Side-chain replacements in a minibinder for a DUF4031 domain-containing protein

The site on this DUF4031 domain-containing protein poses a mixed chemical problem. Aromatic rings and methionines lie among histidines and charged side chains, spread over strands, loops and helices. A binder has to cover greasy surface while leaving the neighbouring polar groups with either water or a suitable partner. All structures and binding effects described here come from computation, and none has been measured in the laboratory.

Target sequence: MAVYVDDMKWPFKGMVMCHMLADTTEELHAMAALLGMERRWVQYPGTPKEHYDIPMQRRVLAVEAGAIEVNWRFVVGLIRSRRDDAT

Starting design, a three-helix minibinder of 72 residues: MSMEEIIEKMKRRAREMLRKYGIDPSDEELDRAYNRLKDKYTRMVLDRFGSDASPEEIQNFIGFQIVTYFIL

A model of the two together, with the target as the first chain:
Amino acid sequence: MAVYVDDMKWPFKGMVMCHMLADTTEELHAMAALLGMERRWVQYPGTPKEHYDIPMQRRVLAVEAGAIEVNWRFVVGLIRSRRDDAT
Amino acid sequence: MSMEEIIEKMKRRAREMLRKYGIDPSDEELDRAYNRLKDKYTRMVLDRFGSDASPEEIQNFIGFQIVTYFIL
């Protein structure tokens, strides 16, 4: 059971954005709350793509709290595995 | 800079990012993604950042969401 942060780097409002996903929705929202992110900021809730968009400053905190750094190929594979499991 | 120019700049930036991931959507596919996503994410940026978000920043965030749409 894990939380993942990907390696995308999108500049936005002086920040650099990436994605945060998790093995379960509960783990995702627990980490998001720890990072001070509001629940309403979640993307694609209830789907295999469920994630938060996070800036690098929060990404650092997530990794310190135990999130695993992954590349985008890992994230795509995770989502595809979830779709297959849902049939 | 006009809104049209801001949007075209954002689309070029999204294409540049997508090419790094080996993804090259047609102009039509990119336009469909933009039109599909623009209203939701315009509202989200305004709700999250208030009136301090500039039009360019709003379009930039939509670009991030377009890239995400094609990759994930």
């Amino acid at each position: 059971m894990a939380v993942y942060v990907d390696d995308m780097k999108w500049p936005f409002k002086g920040m650099v954005m990436c994605h945060m996903l998790a093995d379960t929705t509960e783990e995702l929202h627990a980490m998001a709350a720890l990072l001070g992110m509001e629940r309403r900021w979640v993307q694609y809730p209830g789907t295999p793509k469920e994630h938060y968009d996070i800036p690098m400053q929060r990404r650092v905190l997530a990794v310190e709290a135990g999130a695993i750094e992954v590349n985008w190929r890992f994230v795509v594979g995770l989502i595809r595995s979830r779709r297959d499991d849902a049939t | 800079m006009s809104m049209e120019e801001i949007i075209e700049k954002m689309k070029r930036r999204a294409r540049e990012m997508l090419r790094k991931y080996g993804i090259d959507p047609s102009d039509e596919e990119l336009d469909r993604a933009y039109n599909r996503l623009k209203d939701k994410y315009t509202r989200m940026v305004l709700d999250r950042f208030g009136s301090d978000a500039s039009p360019e920043e709003i379009q930039n965030f939509i670009g991030f969401q377009i890239v995400t749409y094609f990759i994930l």

At the start, the binder's third helix runs across target Trp10, Phe12, His19 and Asp53. Its second helix meets target Arg40, Trp41 and Gln43, and its first reaches target Met8, Trp10 and Trp72. Every replacement is in the binder, and each mutant is made from and compared with the working design, the best one so far.

Arg48→Met in the second helix, with Asn60→Ser in the third, is expected to make little difference. Methionine lies against target Trp41 as the arginine does. Serine keeps the hydrogen bonds to target Trp10 and trades some packing there for a hydrogen bond to the backbone of target Pro11. The starting sequence remains the working design.

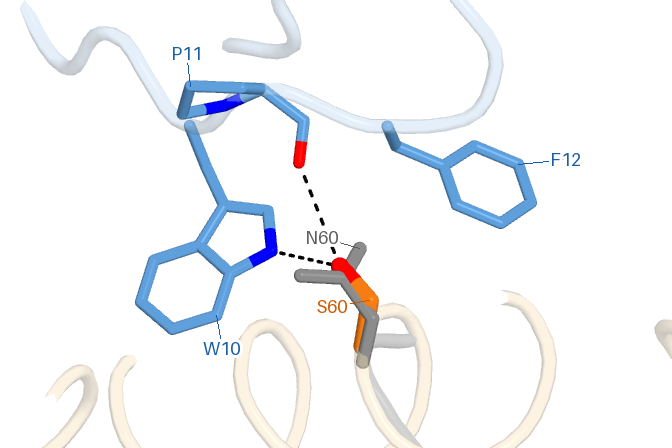
Asn60→Ser beside target Trp10, Pro11 and Phe12, with the old side chain gray, the new one orange and target residues blue. Each close-up shows one of several predicted models, with close polar atoms joined by dashes; only those that persist from model to model count as bonds in the text.

Ala14→Leu in the first helix, with Phe61→Pro and Phe64→Ile in the third, is expected to hurt badly. In the working design, binder Ala14 grazes target Trp10, binder Phe61 meets target Phe12, and binder Phe64 sits among target Met8, Trp10, Met17, His19 and Asp53. The mutant cannot be placed reliably on the target. Proline may disrupt the helix just as both rings are removed, but the effects cannot be separated.

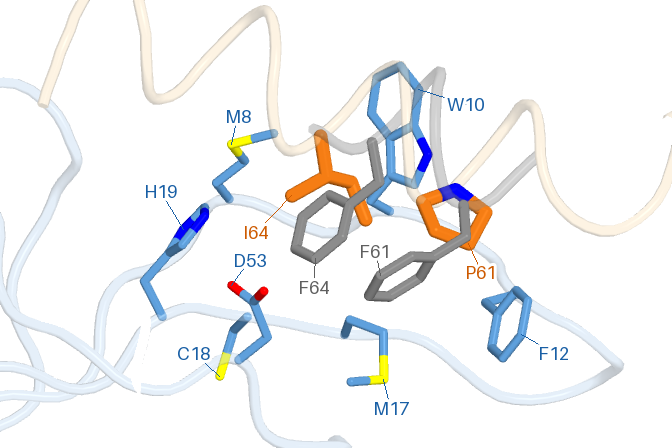
Phe64→Ile and Phe61→Pro, with target Trp10, Phe12, Met17 and His19.

Phe49→Trp in the second helix and Leu72→Thr at the C-terminus are together expected to help. The larger ring keeps target Phe12 and Lys13 and extends to target Met15 and Met17. Threonine leaves target Val75 and hydrogen-bonds to target Lys49. Elsewhere, binder Arg48 gains a hydrogen bond to the backbone of target Asp53. Wider coverage of the methionines is a plausible reason for the gain, though neither replacement is tested alone. Both enter the working design.

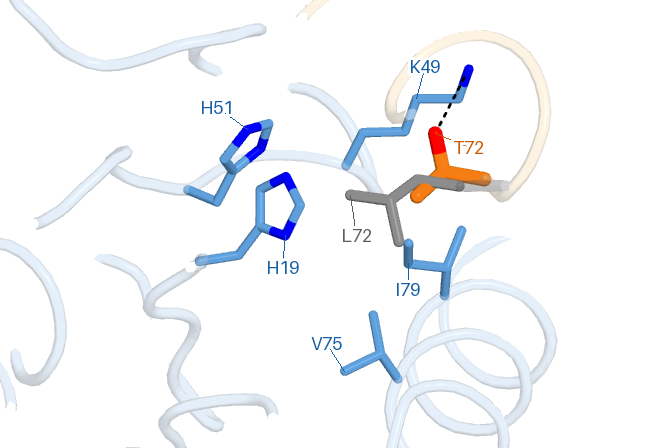
Leu72→Thr near target Lys49, Val75 and Ile79.

A mutant carrying Asp47→Trp in the second helix and Asn60→Ile is expected to hurt. The aspartate forms a salt bridge with target Arg40 and a hydrogen bond with target Trp41, whereas tryptophan only brushes that arginine. Isoleucine rests against target Trp10 and Phe12 but cannot make asparagine's side-chain hydrogen bonds. The added grease probably fails to repay the lost polar pairings.

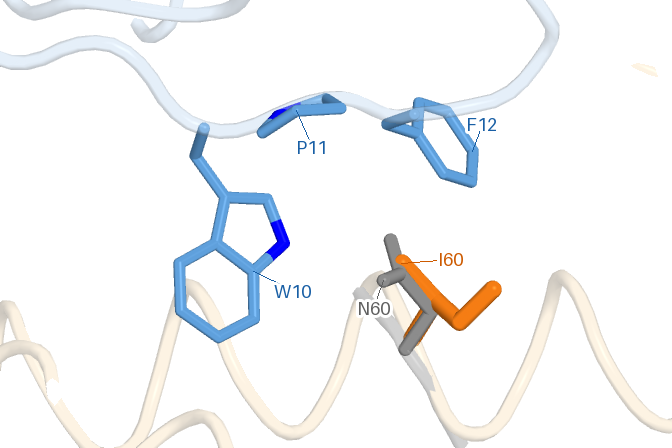
Asn60→Ile beside target Trp10, Pro11 and Phe12.

Pairing Tyr21→Lys in the first helix with Thr72→Leu is expected to help. Lysine's long chain keeps tyrosine's contacts with target Met8 and Trp72. Leucine gives up the hydrogen bond to target Lys49 and returns to the nonpolar target Val75. Because this restores the original terminus, the earlier threonine is evidently not needed for an improvement. The working design is now the starting sequence with Lys21 and Trp49.

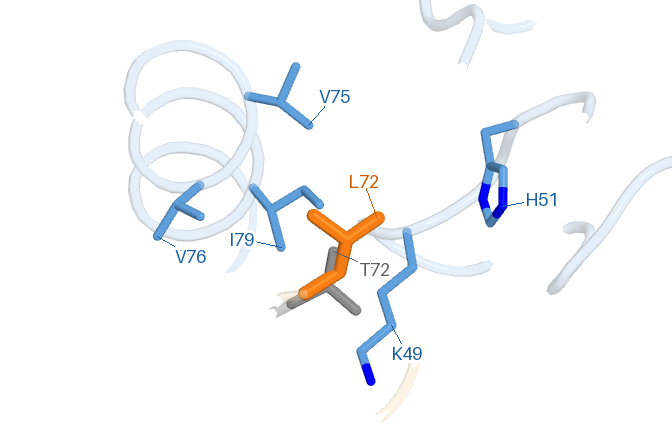
Thr72→Leu near target Lys49, Val75 and Ile79.

Little change is expected from Leu37→Phe in the second helix, combined with Arg48→Tyr and Leu72→Met. Either residue at binder position 37 only skims target Tyr44. The new tyrosine loses the bond to the backbone of target Asp53 but adds target Met37, while the terminal methionine exchanges target Val75 for target His19, Lys49 and His51. Gains and losses may cancel, and the mutant is not kept.

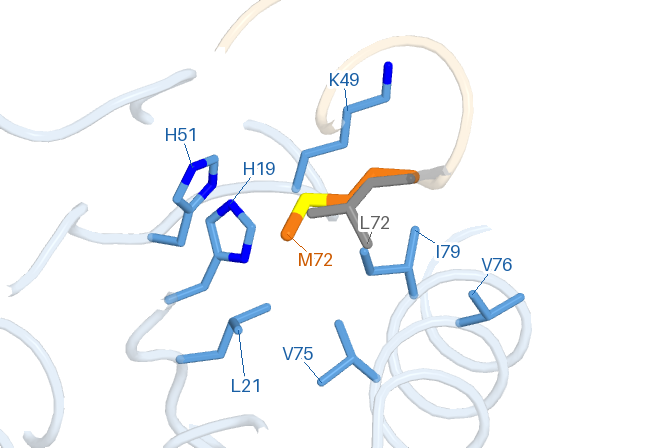
Leu72→Met among target His19, Lys49, His51 and Ile79.

Phe61→Trp with Gly63→Ala, both in the third helix, is expected to be roughly neutral. Tryptophan reaches beyond target Phe12 to target Met17 and Asp53, and alanine's methyl group meets target Trp10. Against this, binder Asp47 loses its hydrogen bond to target Trp41 and binder Ile71 leaves target Met8, which may offset the new packing. The working design stays as it is.

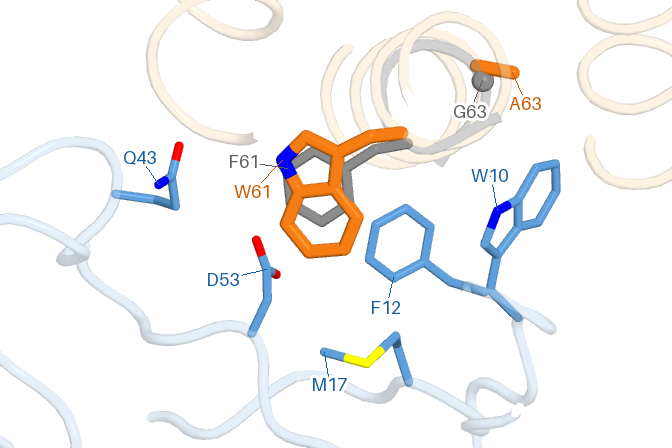
Phe61→Trp and Gly63→Ala, with target Trp10, Phe12, Met17 and Asp53.

Arg13→Phe in the first helix, together with Arg48→Tyr, is expected to hurt. Phenylalanine settles against target Trp10 and Pro11, which the arginine scarcely reaches. Tyrosine again trades the bond to target Asp53 for contact with target Met37, and this time binder Asp47 also loses its salt bridge with target Arg40. These polar losses seem to outweigh the extra aromatic contact.

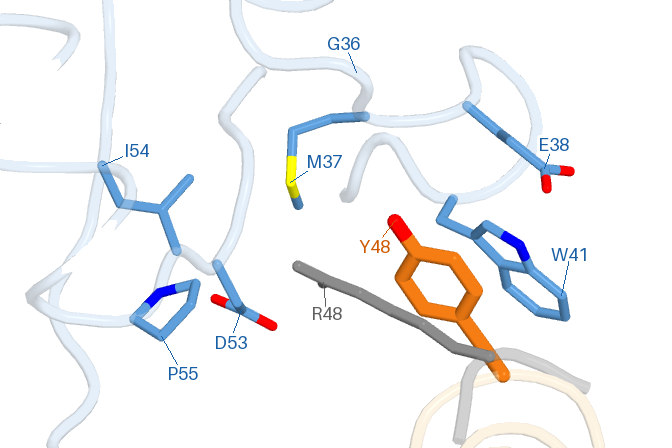
Arg48→Tyr near target Met37, Trp41 and Asp53.

The combination of Ile7→Leu, Arg48→Asn and Asn60→Ser is expected to hurt severely. Binder position 7, in the first helix, has no lasting contact with the target in either form, and serine behaves as before. The shorter binder Asn48 hydrogen-bonds to target Arg40 and Trp41 in place of target Asp53, and the salt bridge from binder Asp47 disappears. Disruption of this polar cluster is a likely contributor, though an effect within the binder's fold is also possible.

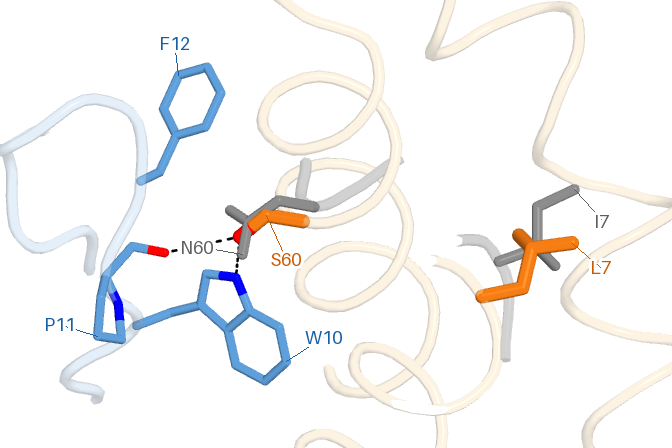
Asn60→Ser and Ile7→Leu, with target Trp10, Pro11 and Phe12.

Asp47→Ile with Thr68→His in the third helix is expected to hurt a great deal. Isoleucine still touches target Arg40 but can neither pair with its charge nor hydrogen-bond to target Trp41. Histidine spreads over target His19, Tyr44 and His51, yet lacks the small threonine's hydrogen bond to target His19. Each replacement swaps a directed polar bond for plain contact, and either could be responsible.

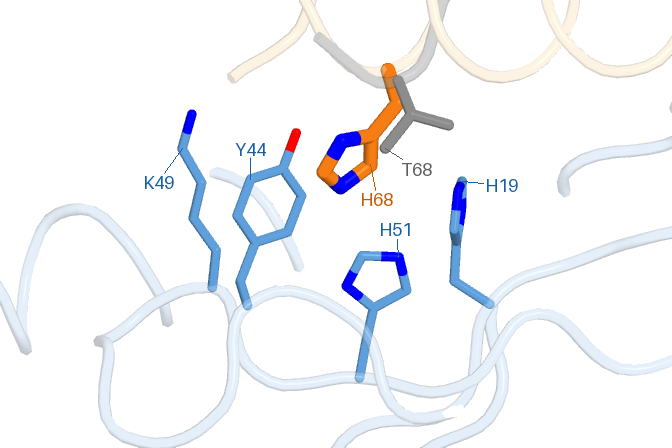
Thr68→His beside target His19, Tyr44, Lys49 and His51.

No clear change is expected from Lys21→Tyr, Asp47→Tyr and Leu72→Trp. Binder Tyr21 keeps target Trp72 but loses target Met8. Binder Tyr47 gives up the salt bridge, although it lies against target Arg40 and Trp41 and hydrogen-bonds to that arginine's backbone. The terminal tryptophan adds target His19, Leu21, Lys49 and His51. These contacts may compensate for the missing charge pair, and none of the replacements is carried forward.

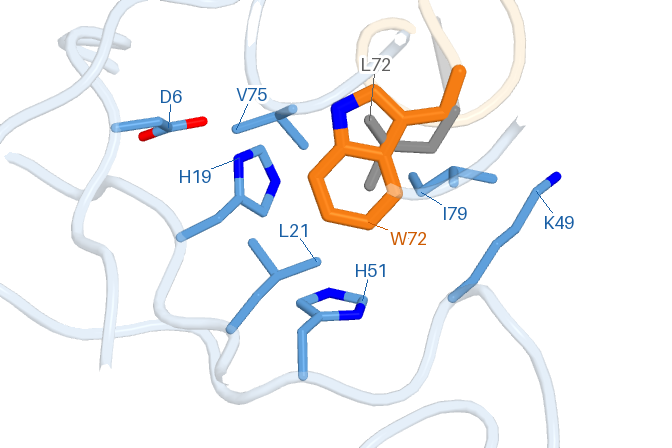
Leu72→Trp among target His19, Leu21, Lys49, His51, Val75 and Ile79.

Met44→Phe in the second helix, with Leu72→Asp, is expected to leave binding about the same. Phenylalanine takes over methionine's contacts with target Trp41 and Gln43. Aspartate abandons target Val75 and Ile79, and its backbone bonds to target Arg80 instead of target Arg83. Nearby binder backbone gains hydrogen bonds to target Lys49, suggesting that the terminus can settle in more than one way. The working design is unchanged.

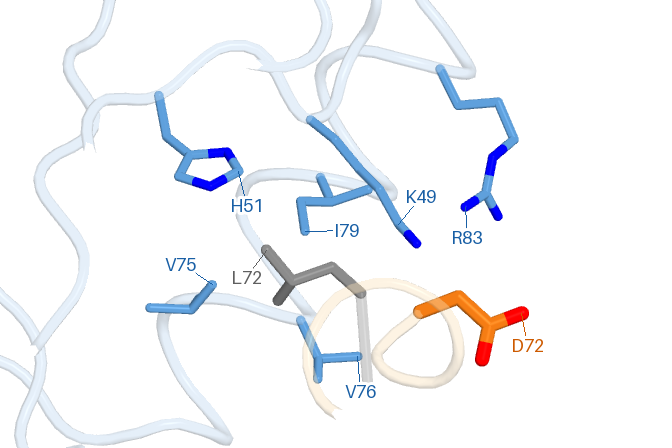
Leu72→Asp near target Lys49, Val75, Ile79 and Arg83.

In the third helix, Glu57→Phe and Ile71→Tyr are expected to hurt sharply. Phenylalanine touches target Phe12 and Lys13 but forfeits glutamate's salt bridge to that lysine. Tyrosine keeps target Met8 and Trp72 and adds target His19, while binder Lys21, Met44 and Trp49 each lose some packing. The lost charge pair, crowding by the larger rings, or both could account for the result.

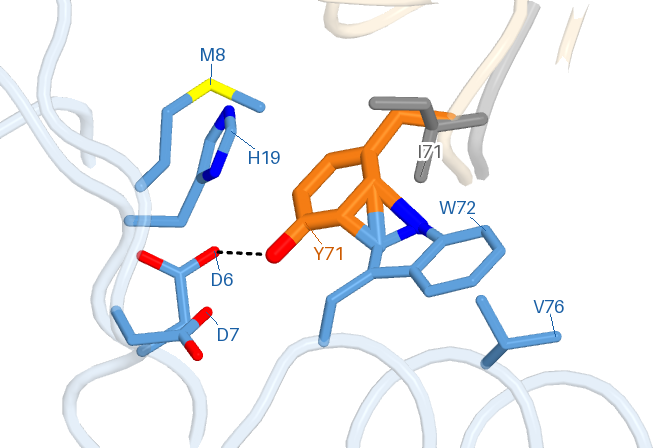
Ile71→Tyr beside target Met8, His19 and Trp72.

Arg48→Lys with Phe61→Met is expected to hurt. Lysine preserves the charge and the contact with target Trp41, but not the hydrogen bond to the backbone of target Asp53, and binder Asp47 loses its bond to target Trp41. Methionine still meets target Phe12, though without a ring. Positive charge alone may be a poor substitute for arginine's broad hydrogen-bonding group, but the methionine could share the blame.

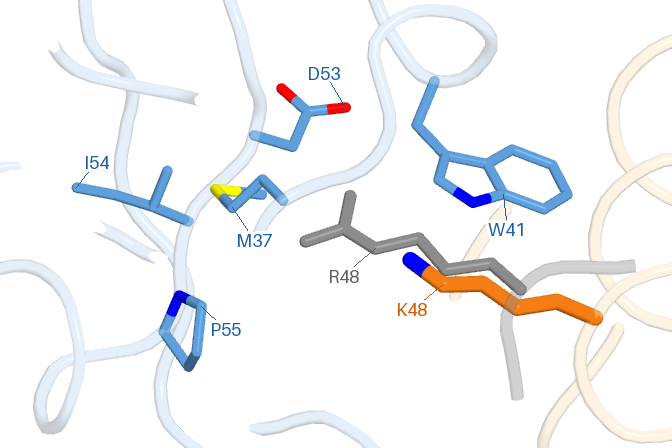
Arg48→Lys near target Met37, Trp41 and Asp53.

A mutant with Arg48→Glu and Gly63→His is expected to hurt greatly. Glutamate forms its own salt bridge with target Arg40, but the bond to target Asp53 is gone and binder Asp47 packs less closely against that arginine. Histidine presses on target Trp10, where glycine leaves room. An extra negative charge near those aspartates may be unfavorable, as may the added bulk.

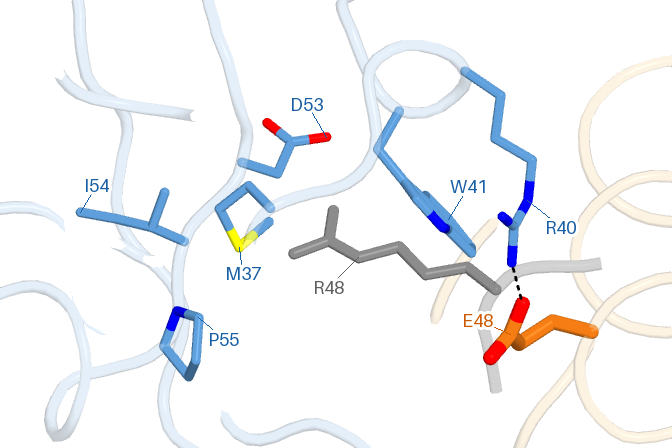
Arg48→Glu near target Arg40, Trp41 and Asp53.

Arg48→Met and Asn60→Ser, now made in the current working design, are expected to hurt. This pair is neutral in the starting design, where binder Arg48 has no bond to target Asp53 to lose. Here that bond goes, as do the contacts of binder Met44 with target Trp41 and of binder Trp49 with target Met17. The cost of a replacement appears to depend on what the surrounding design lets the old residue do.

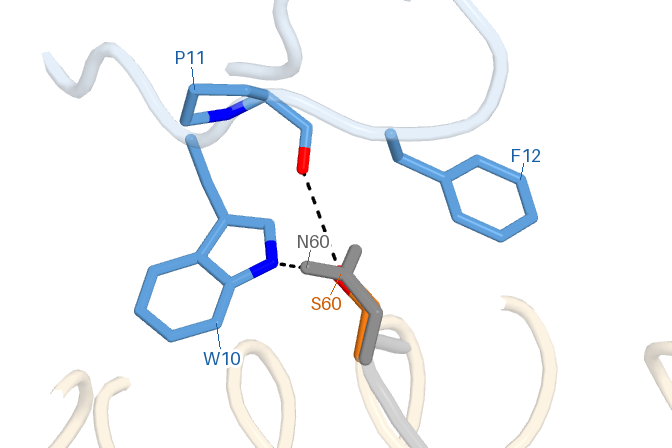
Asn60→Ser with target Trp10, Pro11 and Phe12.

Tyr41→Gln in the second helix, with Phe61→Trp and Ile71→Val, is expected to help. Glutamine keeps the hydrogen bond to target Gln43 without tyrosine's bulk. Tryptophan again extends from target Phe12 to target Met17 and Asp53, although binder Trp49 loses that methionine. Valine holds target Trp72 and leaves target Met8 to binder Val67. Since Phe61→Trp is neutral alongside Gly63→Ala, the smaller side chains may help accommodate it or may contribute on their own. All three replacements are kept.

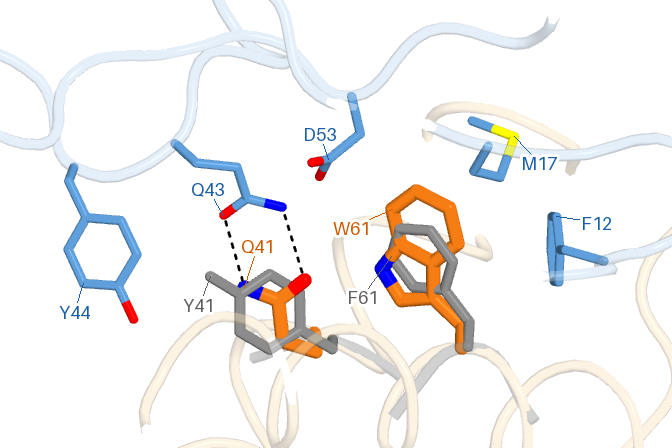
Phe61→Trp and Tyr41→Gln, with target Phe12, Met17, Gln43 and Asp53.

This mutant is the best design overall and is predicted to be far better than the start. It differs from the starting sequence by Tyr21→Lys, Tyr41→Gln, Phe49→Trp, Phe61→Trp and Ile71→Val.

Final sequence: MSMEEIIEKMKRRAREMLRKKGIDPSDEELDRAYNRLKDKQTRMVLDRWGSDASPEEIQNWIGFQIVTYFVL

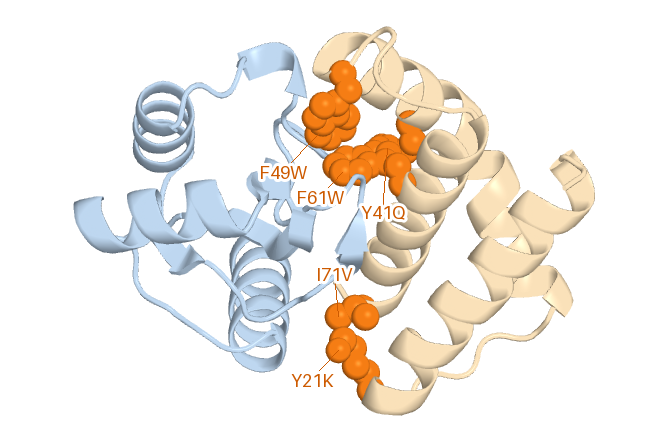
The final complex, with the target pale blue, the binder pale orange and the side chains that differ from the start as orange spheres.

The predictions favor a binder with an aromatic centre. Binder Trp49, Trp61 and Phe64 together cover target Trp10, Phe12, Met15, Met17 and His19, although each tryptophan arrives with other replacements and cannot take sole credit. Beside them, the aliphatic parts of binder Lys21, Val67 and Val71 suffice for target Met8 and Trp72. Binder position 72 is tolerant: leucine suits target Val75 and Ile79, but methionine, tryptophan and aspartate all appear in neutral mutants.

Around that centre, the predictions favor specific polar partners. Binder Asp47 and Glu57 pair with target Arg40 and Lys13, respectively, and binder Arg48 lies along target Trp41 while bonding to the backbone of target Asp53. Binder Asn60, Thr68 and Gln41 hydrogen-bond to target Trp10, His19 and Gln43, in that order, and binder Gln65 bonds to target Gln43 and Asp53. Mutants that trade such polar bonds for bulk at best break even. The predictions also argue against replacing binder Arg48, even with lysine, and against putting proline into the third helix while stripping its rings.